# A minibinder for a Zn-ribbon OB-fold protein

Target, a Zn-ribbon domain-containing OB-fold protein from Alphaproteobacteria: MKHQVSLEYSLAKGWLAPWIEGLRQGKAIASHCKTCGGAQFPPLRLCPDCRTPSDGWVTLSGRAAIQWRTTGADGDFAVAKFEGAHGATVLRSAHLPPDAAHGRLRACPEGPPILQLEPEPDL

Starting binder, 87 residues: GKKPKIHFVRVEDEETGNIYYLPVATIKDDKGNPRIIAAQQAFVDPNPDDEIAAITIEDNKYINIETVKGRKLKIELDKNLKFTLVN

The target offers a hydrophobic strand surface (Trp68, Phe77, Val79, Val90), a helical patch (Leu11, Leu16) and a loop bearing Arg45, Leu46 and Arg51. All structures and binding effects here are model predictions, and experiments might show otherwise.

Every mutation is in the binder, and each mutant is built from and compared with the template, the best design so far.

## The helical patch and the arginine loop

What does Phe43→Trp do?

Prediction: the ranking is essentially unchanged. Phe43, in a binder loop, rests against target Tyr9, Leu11 and Leu16, whereas tryptophan keeps only Tyr9. The leucine contacts seem dispensable, and the template stays.

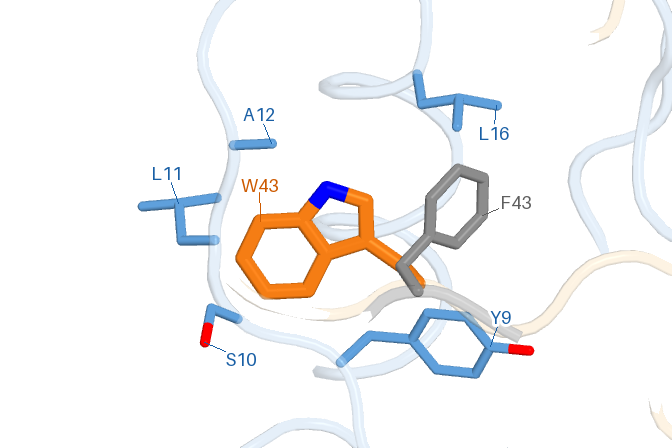
Phe43→Trp near Tyr9, Leu11 and Leu16, with the old side chain gray, the new one orange and target residues blue. These views use one predicted model apiece and draw its polar contacts as dashes; the text follows the consensus of the predictions, so the two can differ.

How does Ala53→Val + Ile55→Lys fare?

Prediction: the modelled interaction gets weaker. In the binder's fourth strand, Val53 keeps alanine's backbone hydrogen bonds to target Arg45 and Leu46 and adds packing against Arg45. Lys55, like isoleucine, only grazes target Leu44 and Pro48, while binder Glu66 loses touch with Leu46. Neither mutation can be singled out.

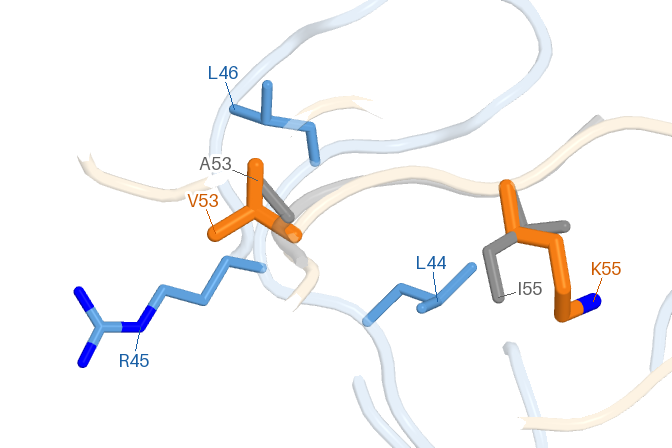
Ala53→Val + Ile55→Lys beside target Leu44, Arg45 and Leu46.

## The surface around Trp68 and Val79

What follows from Pro4→Val?

Prediction: this mutant ranks higher and becomes the template. Proline, in a loop near the binder's N-terminus, meets only target Trp68; valine also reaches Arg69 and Thr70. A freer backbone and a branched hydrophobic side chain may fit this strand more closely. Binder Glu66 loses its Leu46 contact here too, so that loss need not be costly.

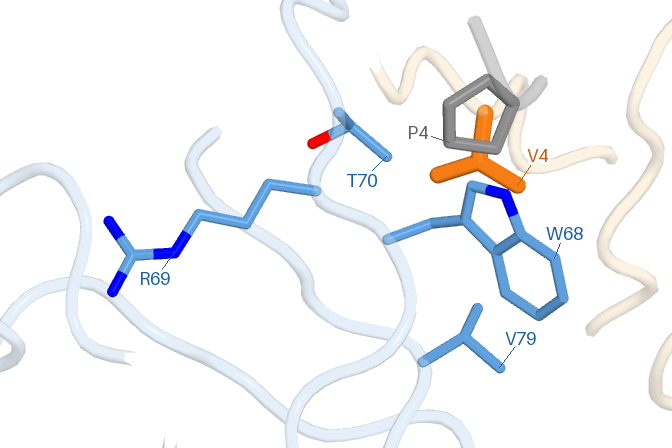
Pro4→Val with target Trp68, Arg69, Thr70 and Val79.

What about Lys3→Phe + Ile27→Leu?

Prediction: the pair ranks far lower, with no reliable binding arrangement. In the template, loop residue Lys3 brushes target Arg69, and Ile27 in the second strand lies against Trp68. Losing a surface charge or reshaping the Trp68 contact could each be responsible.

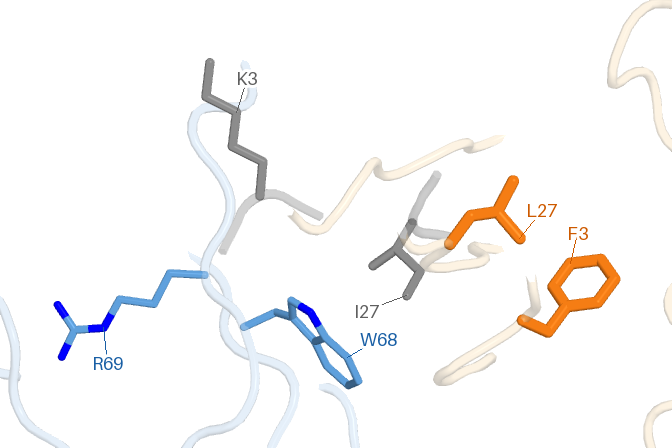
Lys3→Phe + Ile27→Leu overlaid on the template's pose, near target Trp68 and Arg69.

How does Ala25→Lys + Ile37→Val compare?

Prediction: the modelled interaction gets much weaker, and the binder's placement becomes uncertain. Ala25, in the second strand, lightly touches target Val79 and Val90, while Ile37 in the third packs against Trp68 and Val79. The pair puts a long, charged side chain by a hydrophobic surface and trims a packing residue, and either might hurt.

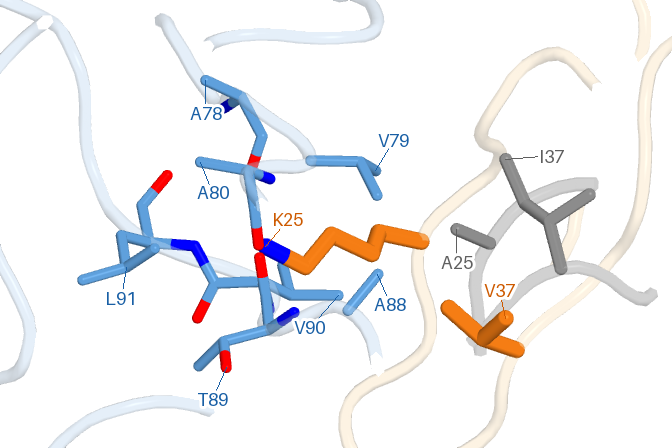
Ala25→Lys + Ile37→Val overlaid on the template's pose, near target Val79, Ala88 and Val90.

And Ala25→Val alone?

Prediction: binding is expected to diminish sharply, and no convincing complex forms. Valine suits target Val79 and Val90 chemically, so size is the likelier problem. Alanine's light contact need not mean there is room to spare.

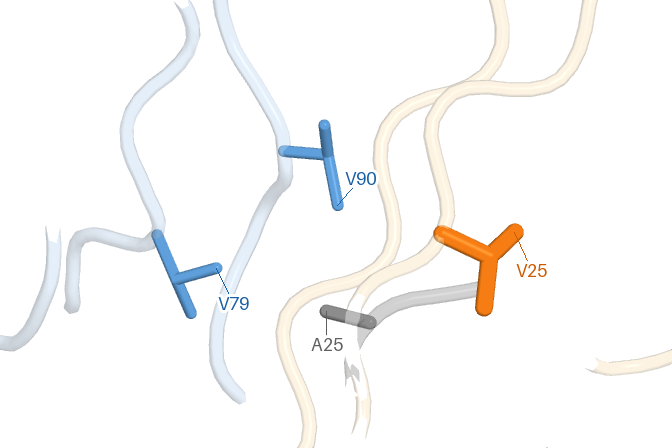
Ala25→Val overlaid on the template's pose, beside target Val79 and Val90.

## The target's N-terminal stretch and neighboring strands

What is the effect of Asn47→Asp?

Prediction: the mutant ranks much lower and has no dependable docked position. Asn47, in a binder loop, only skims target Ser10 in this template, which does not explain the drop. Aspartate is similar in size, so the added charge or lost hydrogen-bond donor may matter.

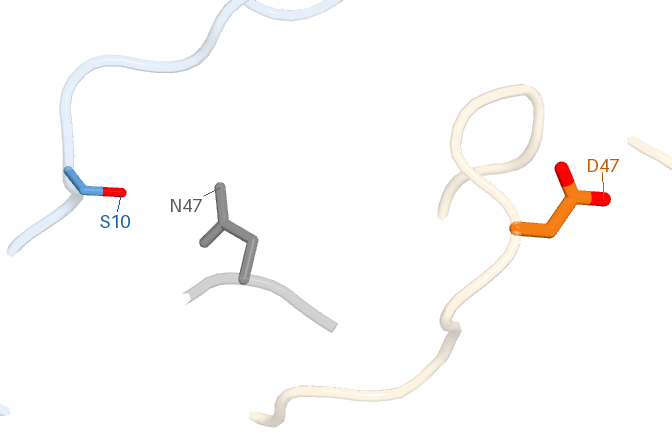
Asn47→Asp overlaid on the template's pose, beside target Ser10.

How does the interface respond to Ala42→Leu?

Prediction: the modelled interaction weakens greatly, leaving the binder without a trustworthy placement. Ala42 sits in a loop against target Ser6, where leucine's extra bulk may crowd the target's chain.

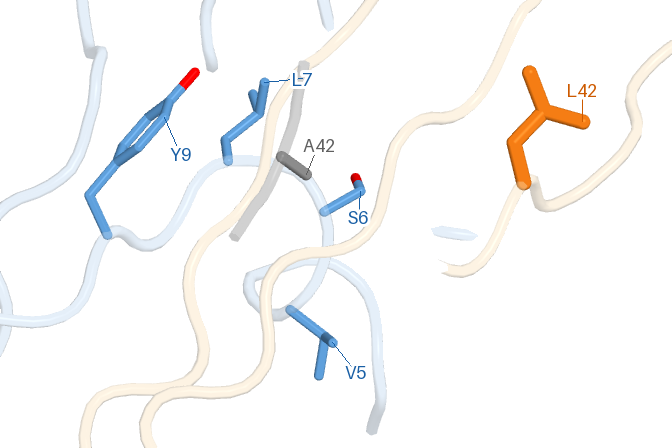
Ala42→Leu overlaid on the template's pose, near target Val5, Ser6, Leu7 and Tyr9.

Where does Ala25→Leu rank?

Prediction: far below the template, again without a well-defined complex. Lysine, valine and leucine differ in charge and shape, but all exceed alanine in size. That suggests a tight space over target Val79 and Val90, or within the binder's own fold.

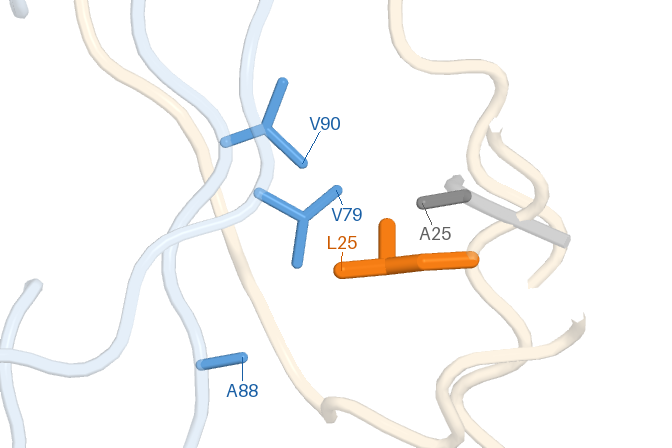
Ala25→Leu overlaid on the template's pose, near target Val79, Ala88 and Val90.

What happens with Phe43→Glu?

Prediction: binding is expected to stay about level, and the template is retained. Phenylalanine's packing on target Tyr9 and Leu16 gives way to a faint touch on Glu8, while binder Phe8 picks up target Val5. Since both tryptophan and glutamate are tolerated, position 43 appears to contribute less than its contacts suggest.

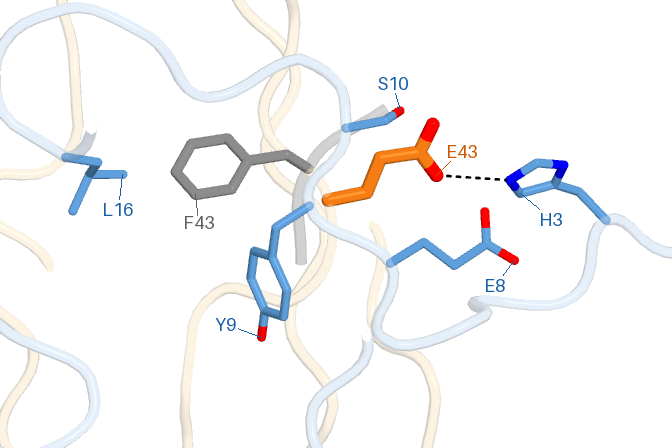
Phe43→Glu near target Glu8, Tyr9 and Leu16.

## The patch at Thr70, Phe77 and Val90

What does Ile6→Met bring?

Prediction: this mutation is expected to diminish binding greatly. In the binder's first strand, methionine touches the same target residues as isoleucine: Thr70, Phe77 and Val90. Binder Val4 loses Arg69, while binder Phe8 and Phe43 gain target Val5 and Trp19, respectively. These contacts hardly explain so large a fall; a flexible, unbranched side chain may support the strand less well.

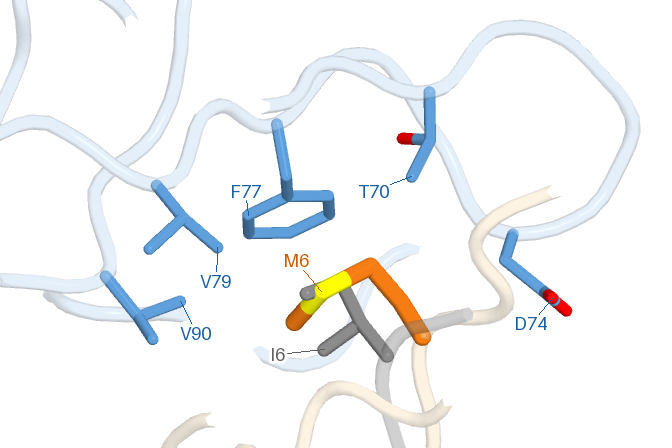
Ile6→Met among target Thr70, Phe77, Val79 and Val90.

Does Ile6→Leu behave differently?

Prediction: it also ranks lower, though less severely. Leucine keeps target Phe77 and Val90 but lets go of Thr70. Like methionine, it lacks isoleucine's β-branch, the fork next to the backbone that favors strands, so shape seems to matter beyond hydrophobicity.

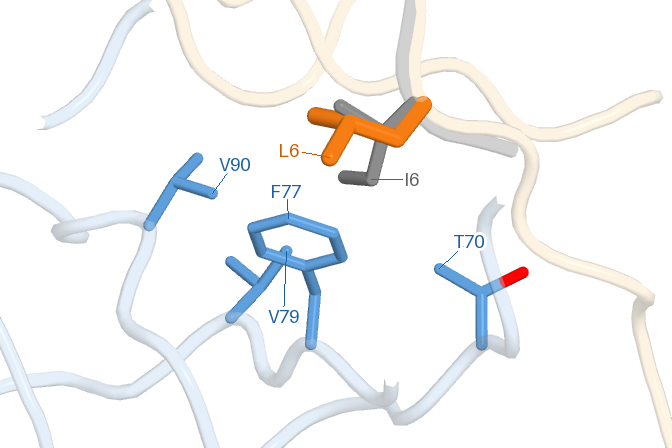
Ile6→Leu among target Thr70, Phe77, Val79 and Val90.

What comes of Val4→Gln + Glu51→Gly?

Prediction: the modelled interaction becomes far weaker, and no credible docking emerges. A polar side chain replaces the valine lying on target Trp68, Arg69 and Thr70. Glycine removes Glu51's salt bridge to target Arg45 and may loosen the binder's fourth strand. Their effects cannot be separated.

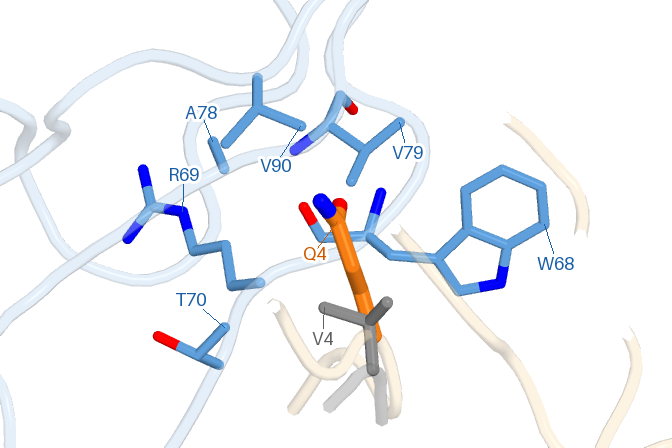
Val4→Gln overlaid on the template's pose, near target Trp68, Arg69 and Thr70.

How does Ile6→Val + Ala42→Pro turn out?

Prediction: the mutant ranks lower. The binder shifts on the target, with Val6 holding Phe77 and Val90 but not Thr70. Pro42 gives up alanine's contact with target Ser6 and finds no lasting partner. Binder Gln41 gains a hydrogen bond to the backbone of target Pro43, and binder Phe43 reaches Leu115. Proline's rigidity might drive the shift, but it is not tested alone.

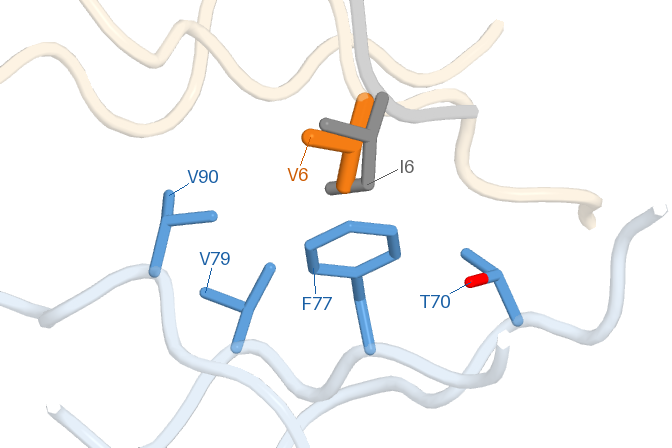
Ile6→Val with target Thr70, Phe77, Val79 and Val90.

## Around Val90

What changes with Pro23→His + Ile75→Ala?

Prediction: the pair is expected to boost binding and becomes the template. In the second strand, Pro23 lies against target Ser6 and Leu7, whereas histidine turns to Val90. Binder Gln40 gains target Thr89 and binder Phe43 gains Trp19, while binder Phe8 leaves Phe77.

Histidine offers a flat ring and restores the backbone NH that proline lacks, both plausible benefits. Position 75, in the sixth strand, makes no stable target contact before or after, but could act through the fold, so the credit belongs to the pair.

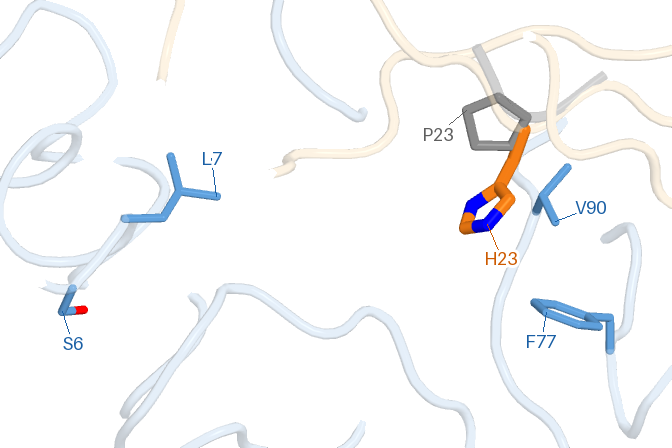
Pro23→His near target Ser6, Leu7, Phe77 and Val90.

What does Gln40→Asn do to this template?

Prediction: the modelled interaction holds roughly steady, so glutamine stays. In the third strand, the shorter amide loses target Thr89 but keeps Pro42, Val90 and the hydrogen bond to Val90's backbone, which may be what counts. Binder His23 gains target Phe77, while Val4 loses target Arg69 and Phe43 loses target Leu7.

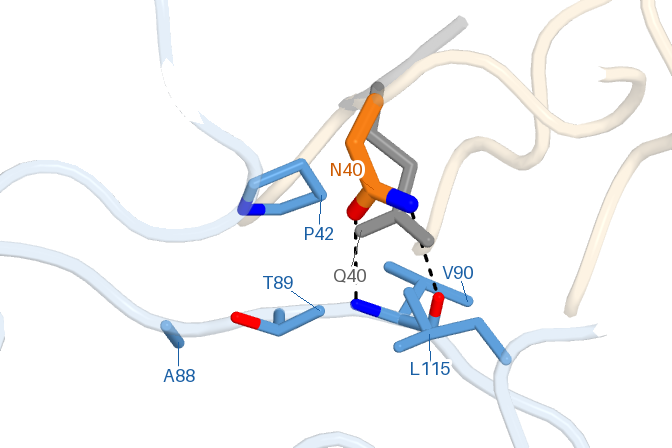
Gln40→Asn beside target Pro42, Thr89 and Val90.

And Ile6→Val + Gln40→Asn?

Prediction: it ranks about even with the template, which stays. Val6 retains target Thr70, Phe77 and Val90, and Asn40 behaves as before. Again binder His23 gains Phe77 and binder Phe43 loses Leu7. Valine's tolerance here fits a preference for β-branching at position 6.

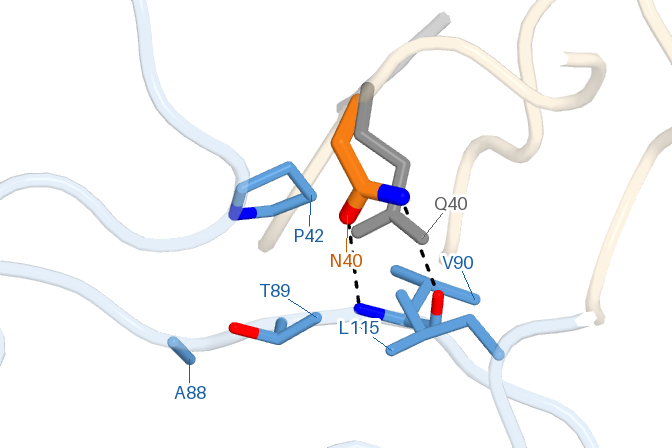
Gln40→Asn with target Pro42, Ala88, Thr89 and Val90.

What results from Ile6→Val + Val68→Ile?

Prediction: the modelled interaction gets much weaker. Binder loop residue 68 packs against target Arg45 either way, while Val6 loses Thr70 and binder Phe43 loses Leu7. Because Val6 is tolerated alongside Asn40, the bulkier Ile68 or the combination is suspect, though the contacts do not settle it.

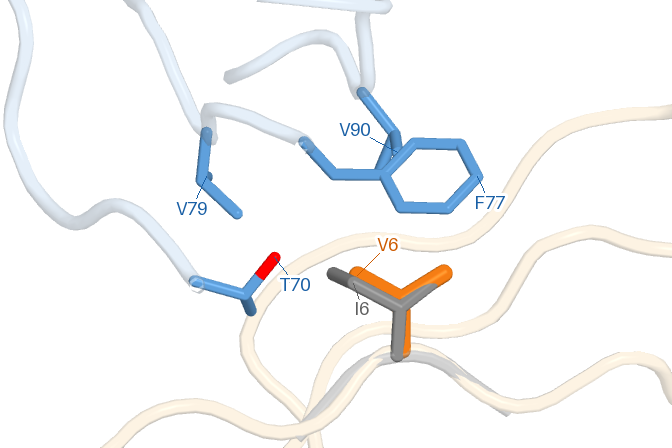
Ile6→Val near target Thr70, Phe77 and Val90.

## What the target wants from a binder

The best design carries Pro4→Val + Pro23→His + Ile75→Ala. It ranks far above the starting binder, and its interface is predicted with confidence.

Final binder: GKKVKIHFVRVEDEETGNIYYLHVATIKDDKGNPRIIAAQQAFVDPNPDDEIAAITIEDNKYINIETVKGRKLKAELDKNLKFTLVN

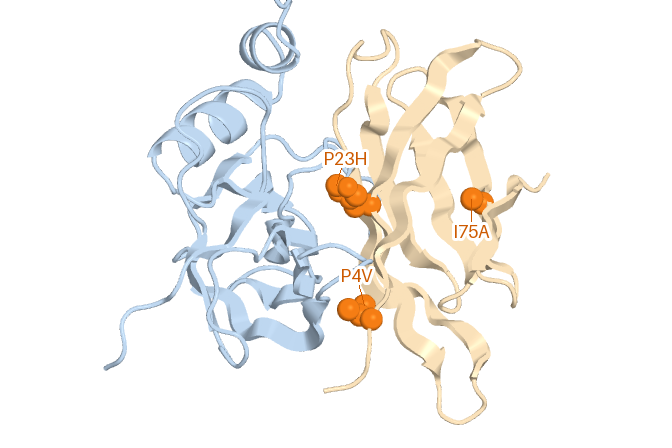
The final complex, with the target pale blue, the binder pale orange and side chains that differ from the start as orange spheres.

The predictions favor close-fitting, β-branched hydrophobic side chains on the target's strands: binder Val4 over Trp68, Arg69 and Thr70, and Ile6 over Thr70, Phe77 and Val90. Binder Ile27 and Ile37 also cover Trp68, though neither is tested alone. His23 against target Val90 is favored in company with Ala75, and either amide at binder position 40 can hydrogen-bond to Val90's backbone.

At the target's arginine loop, the best model keeps binder Glu51 and Glu66 paired with Arg45 and Arg51, respectively, plus Ala53's backbone hydrogen bonds and Val68's packing. Their individual worth is unresolved. Binder position 43 appears permissive in the templates where it is varied.

The predictions argue against enlarging binder Ala25, and against leucine at 42, aspartate at 47, and methionine or leucine at 6. Small or lightly touching residues can be among the least forgiving.